# Nanobody variants against a DUF2202 protein

The target, a DUF2202 domain-containing protein from Methylococcaceae: MHQTITHRLTDALQDEYKSRATYRKVNEKFGPVRPFINIVEAEGRHVDALIALFEKYQIPVPEHRWSERITVPDTFEQACLNAVADEKANTAMYDQLIAASPEPDIRRVLENLQSASRDRHLPAFERNASRQGKGGMRKHG

The starting nanobody: QLQLVESGGGLVQAGGSMRLSCAASRNTFSYITGWHRQAPGKQRELVAKINLGITNYADSVKGRFTISRDNTKNTVYLQMNSLKVEDTAVYYCAAYDLGDERWYWGQGTQVTVSS

The predicted pose of the binder on its target:
């Protein structure tokens, strides 16, 4: 089945909307804590980059209500583990969208968002899954 | 590794115009690129940005400033018209790499608007 530009960009944008809403809710419940505070900001820039593609291709930007559908787990550890699973799913989604995207501008944006998810967000959530609020220990890596 | 070099700053009378240039060491197509400024005693603030041809402006400069890009020269411009004394600041070119989540900054160029 052929995926249109609209379908591909919508899939990416809704996924970024969901991630940002989820991580904001975690910050609301547990306070402004790493890695969630940093990654919420990055997700905002991901959303902005995708919206610029919508505007470039003259596609109406869809609305969303993810904040009404998000449930935050009772522990910070579980929030990090859920985020790990979400970032892995995001990486797999971007594999499919990139493979379907011959357009250089779209492909470059999708590759950058995948790289951020796979190489920066996922490891950050993994490192923090066992940290349990002991304050910031320096991480190498 | 992206390098940014600003030029075009200086002294200008209120009501005047000035154009800043930011030469990039590579194409910034996939970067969120723009201009920030820092007045004495104030925090650095976004002035204008361009992302895949889409522009956004701070409220304080809308209608007076225009950001544009020349991809053949890897250069981003800020055209500043109807300049006010409150526009006096060091202006920085900046680009944000979505993939490595890193900001790249130029060294800054001084703009001084005299009354």
């Amino acid at each position: 089945m052929h995926q249109t530009i609209t379908h591909r960009l919508t899939d990416a944008l809704q996924d970024e909307y969901k991630s940002r809403a989820t991580y904001r809710k975690v910050n609301e419940k547990f306070g402004p804590v790493r890695p969630f505070i940093n990654i919420v900001e990055a997700e905002g820039r991901h959303v902005d980059a995708l919206i610029a593609l919508f505007e470039k291709y003259q596609i109406p930007v869809p609305e969303h209500r993810w904040s009404e559908r998000i449930t935050v787990p009772d522990t910070f550890e579980q929030a990090c583990l859920n985020a790990v699973a979400d970032e892995k799913a995001n990486t797999a989604m971007y594999d499919q969208l990139i493979a379907a995207s011959p357009e250089p501008d779209i492909r470059r944006v999708l590759e950058n968002l995948q790289s951020a998810s796979r190489d920066r967000h996922l490891p950050a959530f993994e490192r923090n899954a066992s940290r349990q609020g002991k304050g910031g220990m320096r991480k190498h890596g | 590794q992206l390098q940014l070099v600003e030029s075009g700053g200086g002294l200008v009378q209120a009501g005047g115009s000035m154009r800043l240039s930011c030469a990039a060491s590579r194409n910034t197509f996939s970067y969120i690129t723009g201009w920030h400024r820092q007045a004495p005693g104030k925090q650095r603030e976004l002035v204008a940005k361009i992302n895949l041809g889409i522009t956004n402006y701070a409220d304080s400069v809308k209608g007076r400033f225009t950001i544009s890009r020349d991809n053949t020269k890897n250069t981003v411009y800020l055209q500043m018209n109807s300049l006010k004394v409150e526009d006096t600041a060091v202006y920085y070119c900046a680009a944000y790499d979505l993939g490595d989540e890193r900001w790249y900054w130029g060294q800054g160029t001084q703009v001084t608007v005299s009354s």

The site is helical, with small and hydrophobic residues such as Ala49, Ala52 and Leu53 among charged ones such as Arg45, Asp48 and Arg120. All three of the nanobody's binding loops, CDR1 to CDR3, reach it. Residues are numbered sequentially along each chain, not by an antibody scheme.

The structures and every shift in binding come from computation, not experiment. Each mutant carries replacements in the incumbent, the best nanobody so far.

## 1. Phe29 to Tyr

What does adding a hydroxyl to CDR1's Phe29 do? With Tyr, the modelled interaction gets stronger, and this mutant becomes the incumbent. Phe29 rests against the target's Asp105, whereas Tyr29 hydrogen-bonds to its Lys56. That bond plausibly outweighs the loss of a contact between binder Ser30 and target Arg108.

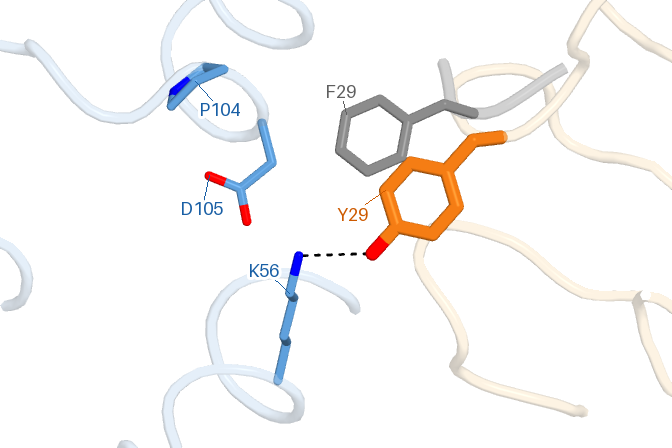
Phe29 (gray) to Tyr (orange), with target Lys56, Pro104 and Asp105 in blue. Each close-up shows one of several predicted models, with close polar atoms joined by dashes; only those that persist from model to model count as bonds in the text.

## 2. Asp97 to Tyr and Gly99 to Gln

How does CDR3 respond to the larger Tyr97 and Gln99? The modelled interaction gets much weaker. Asp97 only grazes target Asn112, and Gly99 lightly meets target Asn112, Ser115, Ala116 and Arg120. The mutant cannot be placed reliably. Crowding is a possible cause, but neither replacement can be blamed alone.

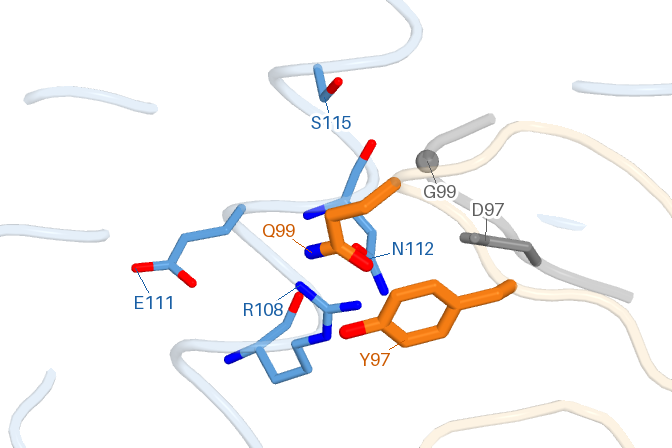
Asp97 to Tyr and Gly99 to Gln, overlaid on the incumbent's pose near target Asn112 and Ser115.

## 3. Leu98 to Gln and Gly99 to Ile

What if CDR3 takes a polar Gln98 and a branched Ile99? Together they greatly weaken the modelled interaction. Leu98 lies against target Arg45, His46 and Ala49, while the mutant has no dependable binding geometry. Lost hydrophobic packing, added bulk at 99, or both could be responsible.

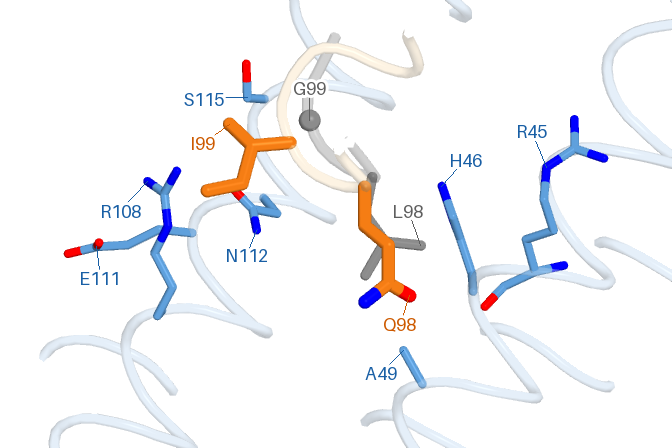
Leu98 to Gln and Gly99 to Ile, overlaid near target Arg45, His46, Ala49 and Asn112.

## 4. Tyr96 to Gln

Can Gln stand in for CDR3's Tyr96? The modelled interaction becomes far weaker. Tyr96 both presses against target Arg45 and hydrogen-bonds to it, and with Gln the binder's placement is uncertain. Gln can also form hydrogen bonds, so the ring's shape and surface probably matter.

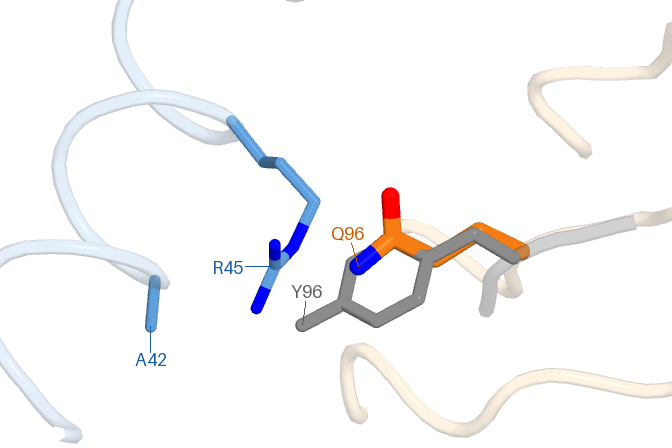
Tyr96 to Gln, overlaid beside target Ala42 and Arg45.

## 5. Leu52 to Ser

What follows when CDR2's Leu52 shrinks to Ser? A much weaker modelled interaction results. Leu52 makes a hydrophobic contact with target Leu53, and the mutant yields no convincing complex. A small polar side chain presumably cannot cover that nonpolar patch.

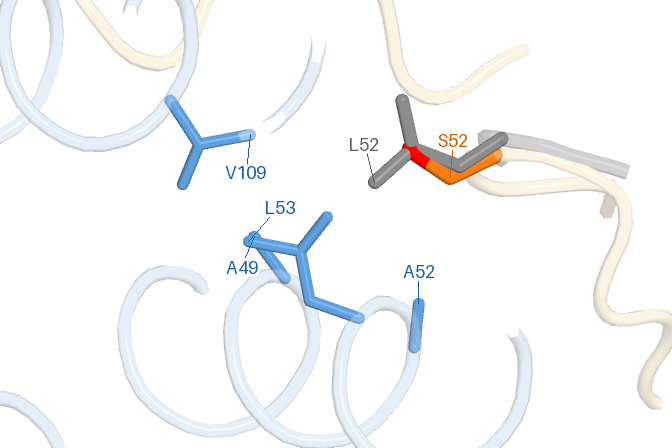
Leu52 to Ser, overlaid among target Ala49, Ala52, Leu53 and Val109.

## 6. Gly99 to Tyr

Does an aromatic ring suit position 99? Tyr makes the modelled interaction far weaker. Gly99 skims the target helix carrying Asn112 and Ser115, and no trustworthy arrangement emerges with Tyr. Having no side chain may be what lets the loop lie so close.

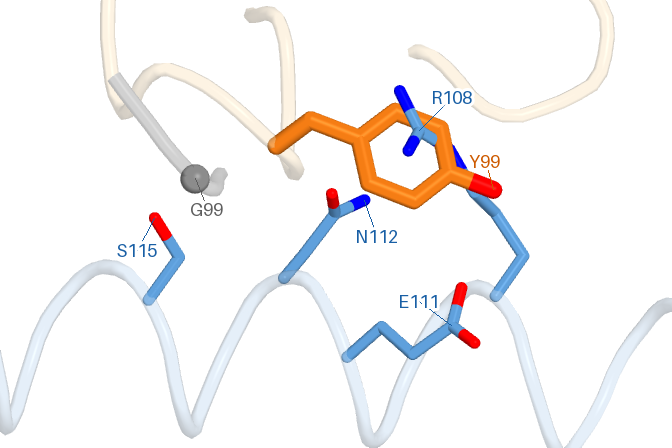
Gly99 to Tyr, overlaid near target Arg108, Glu111, Asn112 and Ser115.

## 7. Asp100 to Glu

What comes of lengthening CDR3's Asp100 by one methylene? Glu strengthens the modelled interaction and joins Tyr29 in the incumbent. The contacts do not explain this. Asp100 has a backbone hydrogen bond to target Arg120, which Glu100 merely brushes, and binder Glu101 loses its salt bridge to the same arginine.

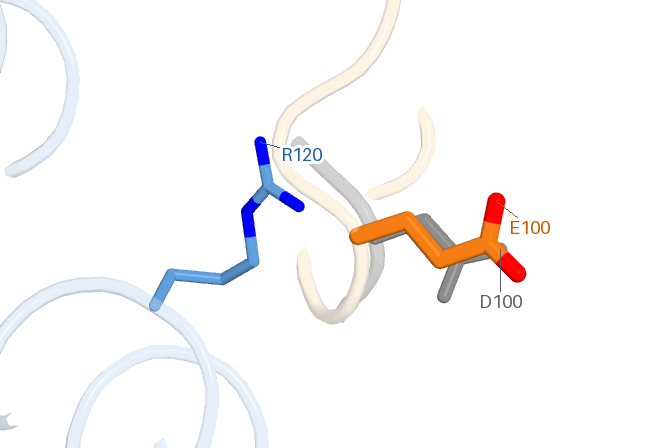
Asp100 to Glu, beside target Arg120.

## 8. Glu101 to Asp

And what comes of shortening the neighbouring Glu101 by one methylene? With Asp, the modelled interaction weakens sharply. Glu101 hydrogen-bonds to target His46 and His121 and also meets Ala42 and Ala116. Asp101 holds no consistent contact, the binder shifts, and its Tyr96 loses the hydrogen bond to target Arg45. Since the charge is unchanged, reach seems to matter.

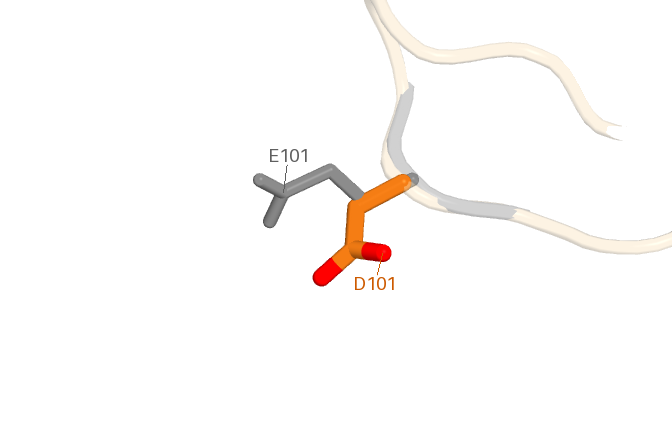
Glu101 to Asp, with the incumbent overlaid on the mutant's pose.

## 9. Glu101 to His

Could His take over from Glu101? The modelled interaction again gets much weaker. The complex is too uncertain to show any counterpart to Glu101's bonds with the two target histidines. Taken with Asp, this suggests a need for a carboxylate at the proper distance.

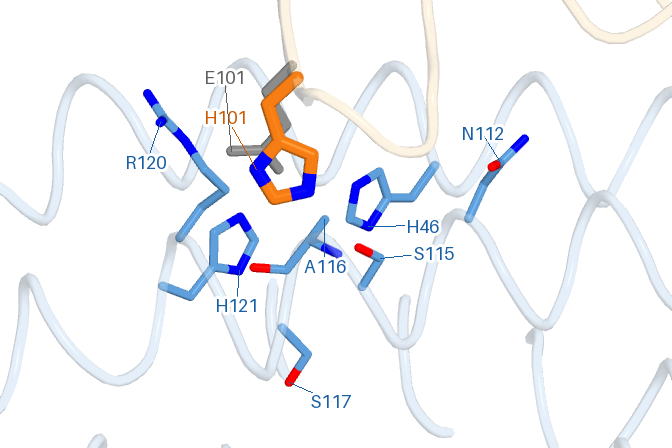
Glu101 to His, overlaid near target His46, Ala116, Arg120 and His121.

## 10. Gly99 to Tyr, alongside Glu100

Does Tyr99 behave differently now that its neighbour is Glu100? As before, it leaves the modelled interaction far weaker. Glycine's light touch on the target helix gives way to an unresolved placement, consistent with too little room in either background.

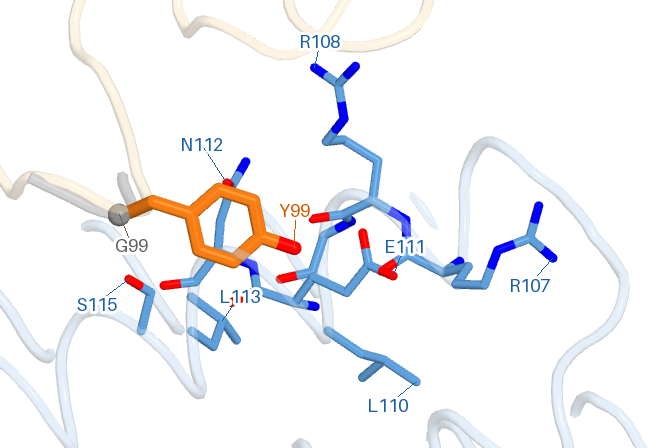
Gly99 to Tyr, overlaid near target residues including Arg108, Val109, Asn112 and Leu113.

## 11. Leu98 to Arg

How does a long, positive Arg fare in place of Leu98? The modelled interaction weakens greatly. Leucine sits against target Arg45, His46 and Ala49, but the mutant finds no reliable fit. Arg would probably bring a partly buried charge close to the target's own positive Arg45.

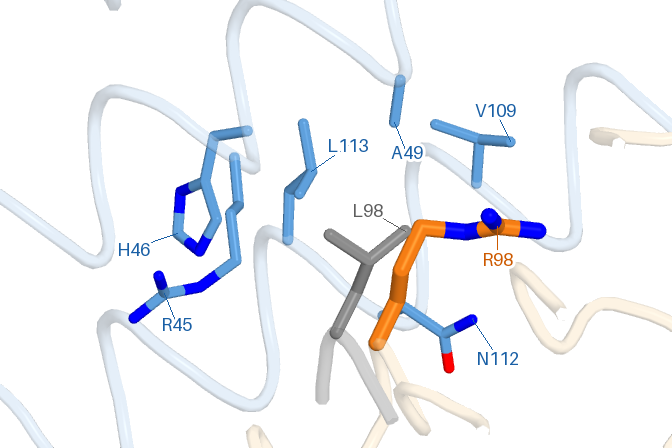
Leu98 to Arg, overlaid among target Arg45, His46, Ala49 and Leu113.

## 12. Tyr96 to Leu

Can a purely hydrophobic Leu do the work of Tyr96? It gives a much weaker modelled interaction. Leu has neither the flat ring nor the hydroxyl that Tyr offers target Arg45, and the mutant's binding mode is unclear. Hydrophobicity alone appears insufficient, as does Gln's polarity.

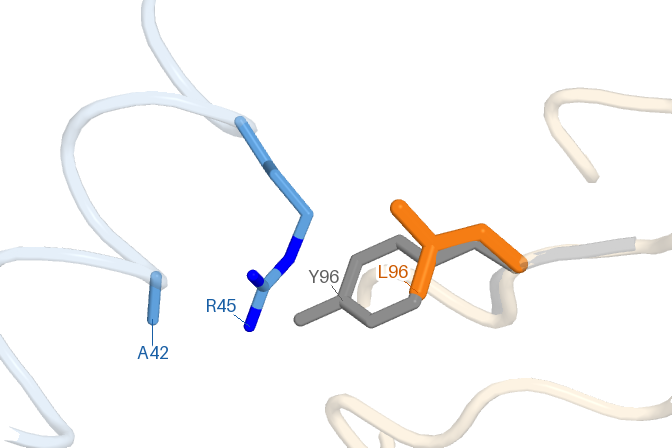
Tyr96 to Leu, beside target Ala42 and Arg45.

## 13. Gly53 to Glu and Ile54 to Val

What happens when CDR2 takes an acidic Glu53 and a smaller Val54? The modelled interaction stays about the same, so the incumbent remains. Gly53 has no lasting contact, whereas Glu53 leans on target Lys56. Val54 keeps Ile's contacts with target Ala52 and Glu55 but loses Lys56. Binder Leu52 meanwhile trades target Val109 for Ala52. These gains and losses may cancel.

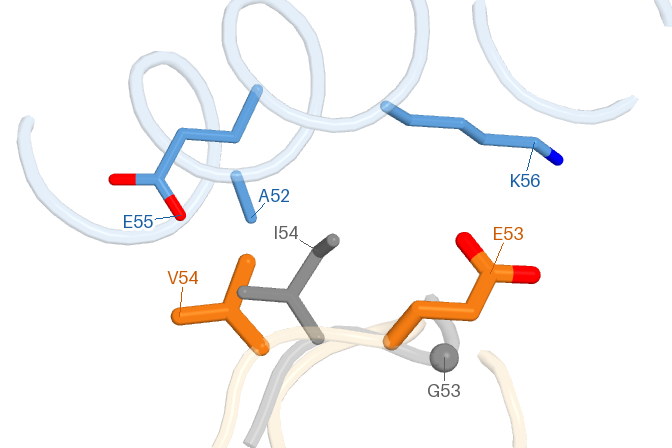
Gly53 to Glu and Ile54 to Val, with target Ala52, Glu55 and Lys56.

## 14. Glu100 to Trp

What does a broad Trp ring do at position 100? It makes the modelled interaction much weaker. Glu100 hardly meets target Arg120, yet with Trp the binder cannot be positioned with confidence. Even a lightly engaged position may have trouble accommodating a rigid, bulky side chain.

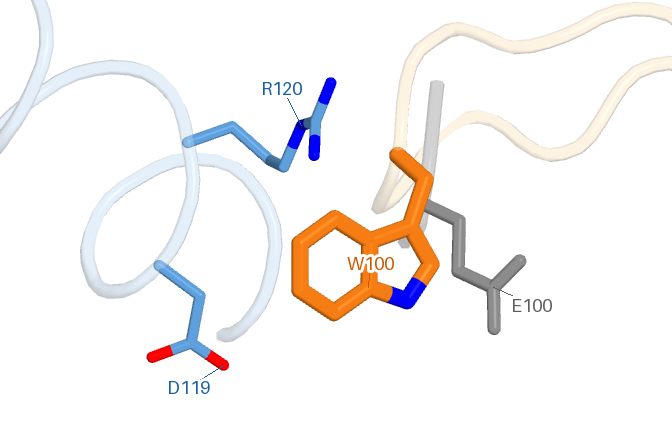
Glu100 to Trp, overlaid near target Asp119 and Arg120.

## 15. Asn51 to Val and Ile54 to Val

How does CDR2 fare with Val at both 51 and 54? The modelled interaction gets much stronger, and both replacements enter the incumbent. Asn51 grazes target Ala49 and Ala52, and Val51 only Ala52. Val54, like Ile, lies against target Ala52, Glu55 and Lys56, while binder Glu101 loses contact with target Ala42.

These small differences do not account for the gain. A nonpolar Val51 may suit the nearby alanines, but it is never tested alone, so the credit belongs to the pair.

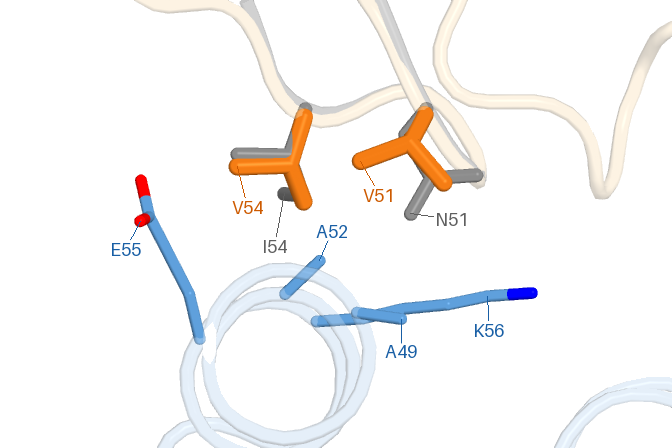
Asn51 to Val and Ile54 to Val, with target Ala49, Ala52, Glu55 and Lys56.

## 16. Glu100 to Arg

Does reversing the charge at 100 matter? Arg leaves the modelled interaction essentially unchanged, and Glu100 stays. Both side chains only brush target Arg120. Given the results for Asp and Trp, length and flexibility may count for more here than charge.

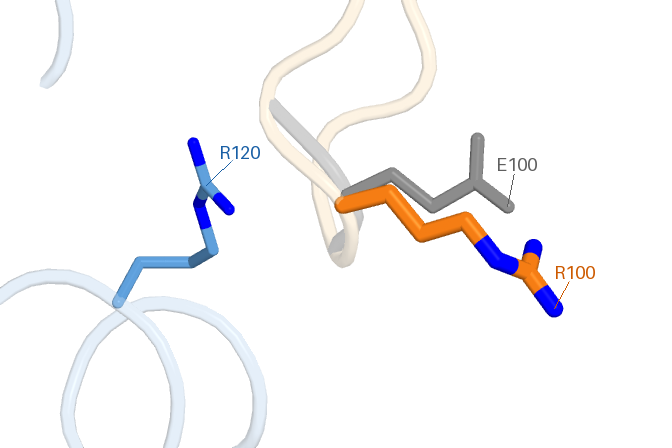
Glu100 to Arg, beside target Arg120.

## 17. Tyr96 to Asn

What does the short amide of Asn achieve at 96? The modelled interaction gets weaker, and Tyr96 is kept. Asn still touches and hydrogen-bonds to target Arg45, and binder Leu52 gains target Ala52. However, binder Leu98 loses target His46 and Ala49, and binder Glu101 loses target Arg120. The ring, absent from Gln and Leu too, may help seat the rest of CDR3. The milder loss here could reflect the different incumbent.

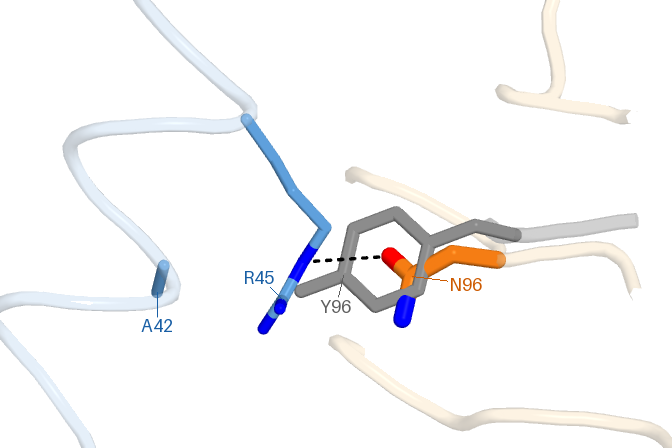
Tyr96 to Asn, beside target Ala42 and Arg45.

## What this target wants

The best design is mutant 15, carrying Phe29 to Tyr, Asn51 to Val, Ile54 to Val and Asp100 to Glu. Its modelled interaction is much stronger than the starting nanobody's, and its interface is predicted with confidence.

Its sequence: QLQLVESGGGLVQAGGSMRLSCAASRNTYSYITGWHRQAPGKQRELVAKIVLGVTNYADSVKGRFTISRDNTKNTVYLQMNSLKVEDTAVYYCAAYDLGEERWYWGQGTQVTVSS

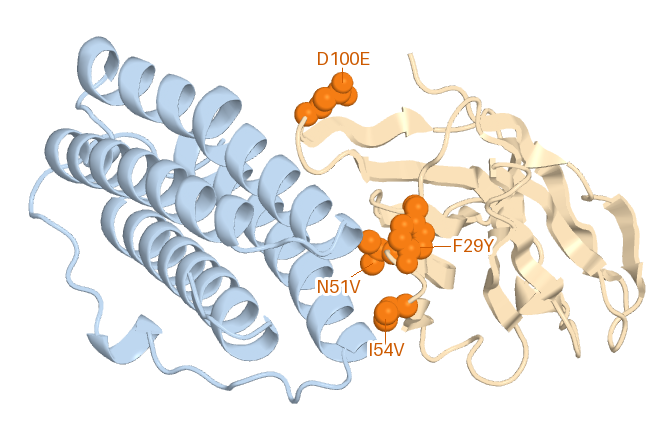
The final complex, with the target pale blue, the binder pale orange and side chains that differ from the start as orange spheres.

In CDR3, the predictions favor Tyr96 for packing and hydrogen bonding against target Arg45, which binder Ile32 and Trp103 also touch. They favor a hydrophobic Leu98 among target Arg45, His46, Ala49 and Leu113, a glycine at 99, and a Glu101 long enough to reach target His46 and His121. Position 100 accepts a flexible Glu or Arg.

In CDR2, they favor nonpolar side chains: Leu52 against target Leu53 and Val109, and the Val51 and Val54 pair around target Ala52. In CDR1, Tyr29 is preferred to Phe and hydrogen-bonds to target Lys56. Binder Lys49 keeps a salt bridge to target Asp48, though no mutant tests its value.

The predictions argue against removing the ring at 96, putting a positive charge at 98, adding a bulky side chain at 99 or 100, shortening or replacing the acid at 101, and making 52 small and polar.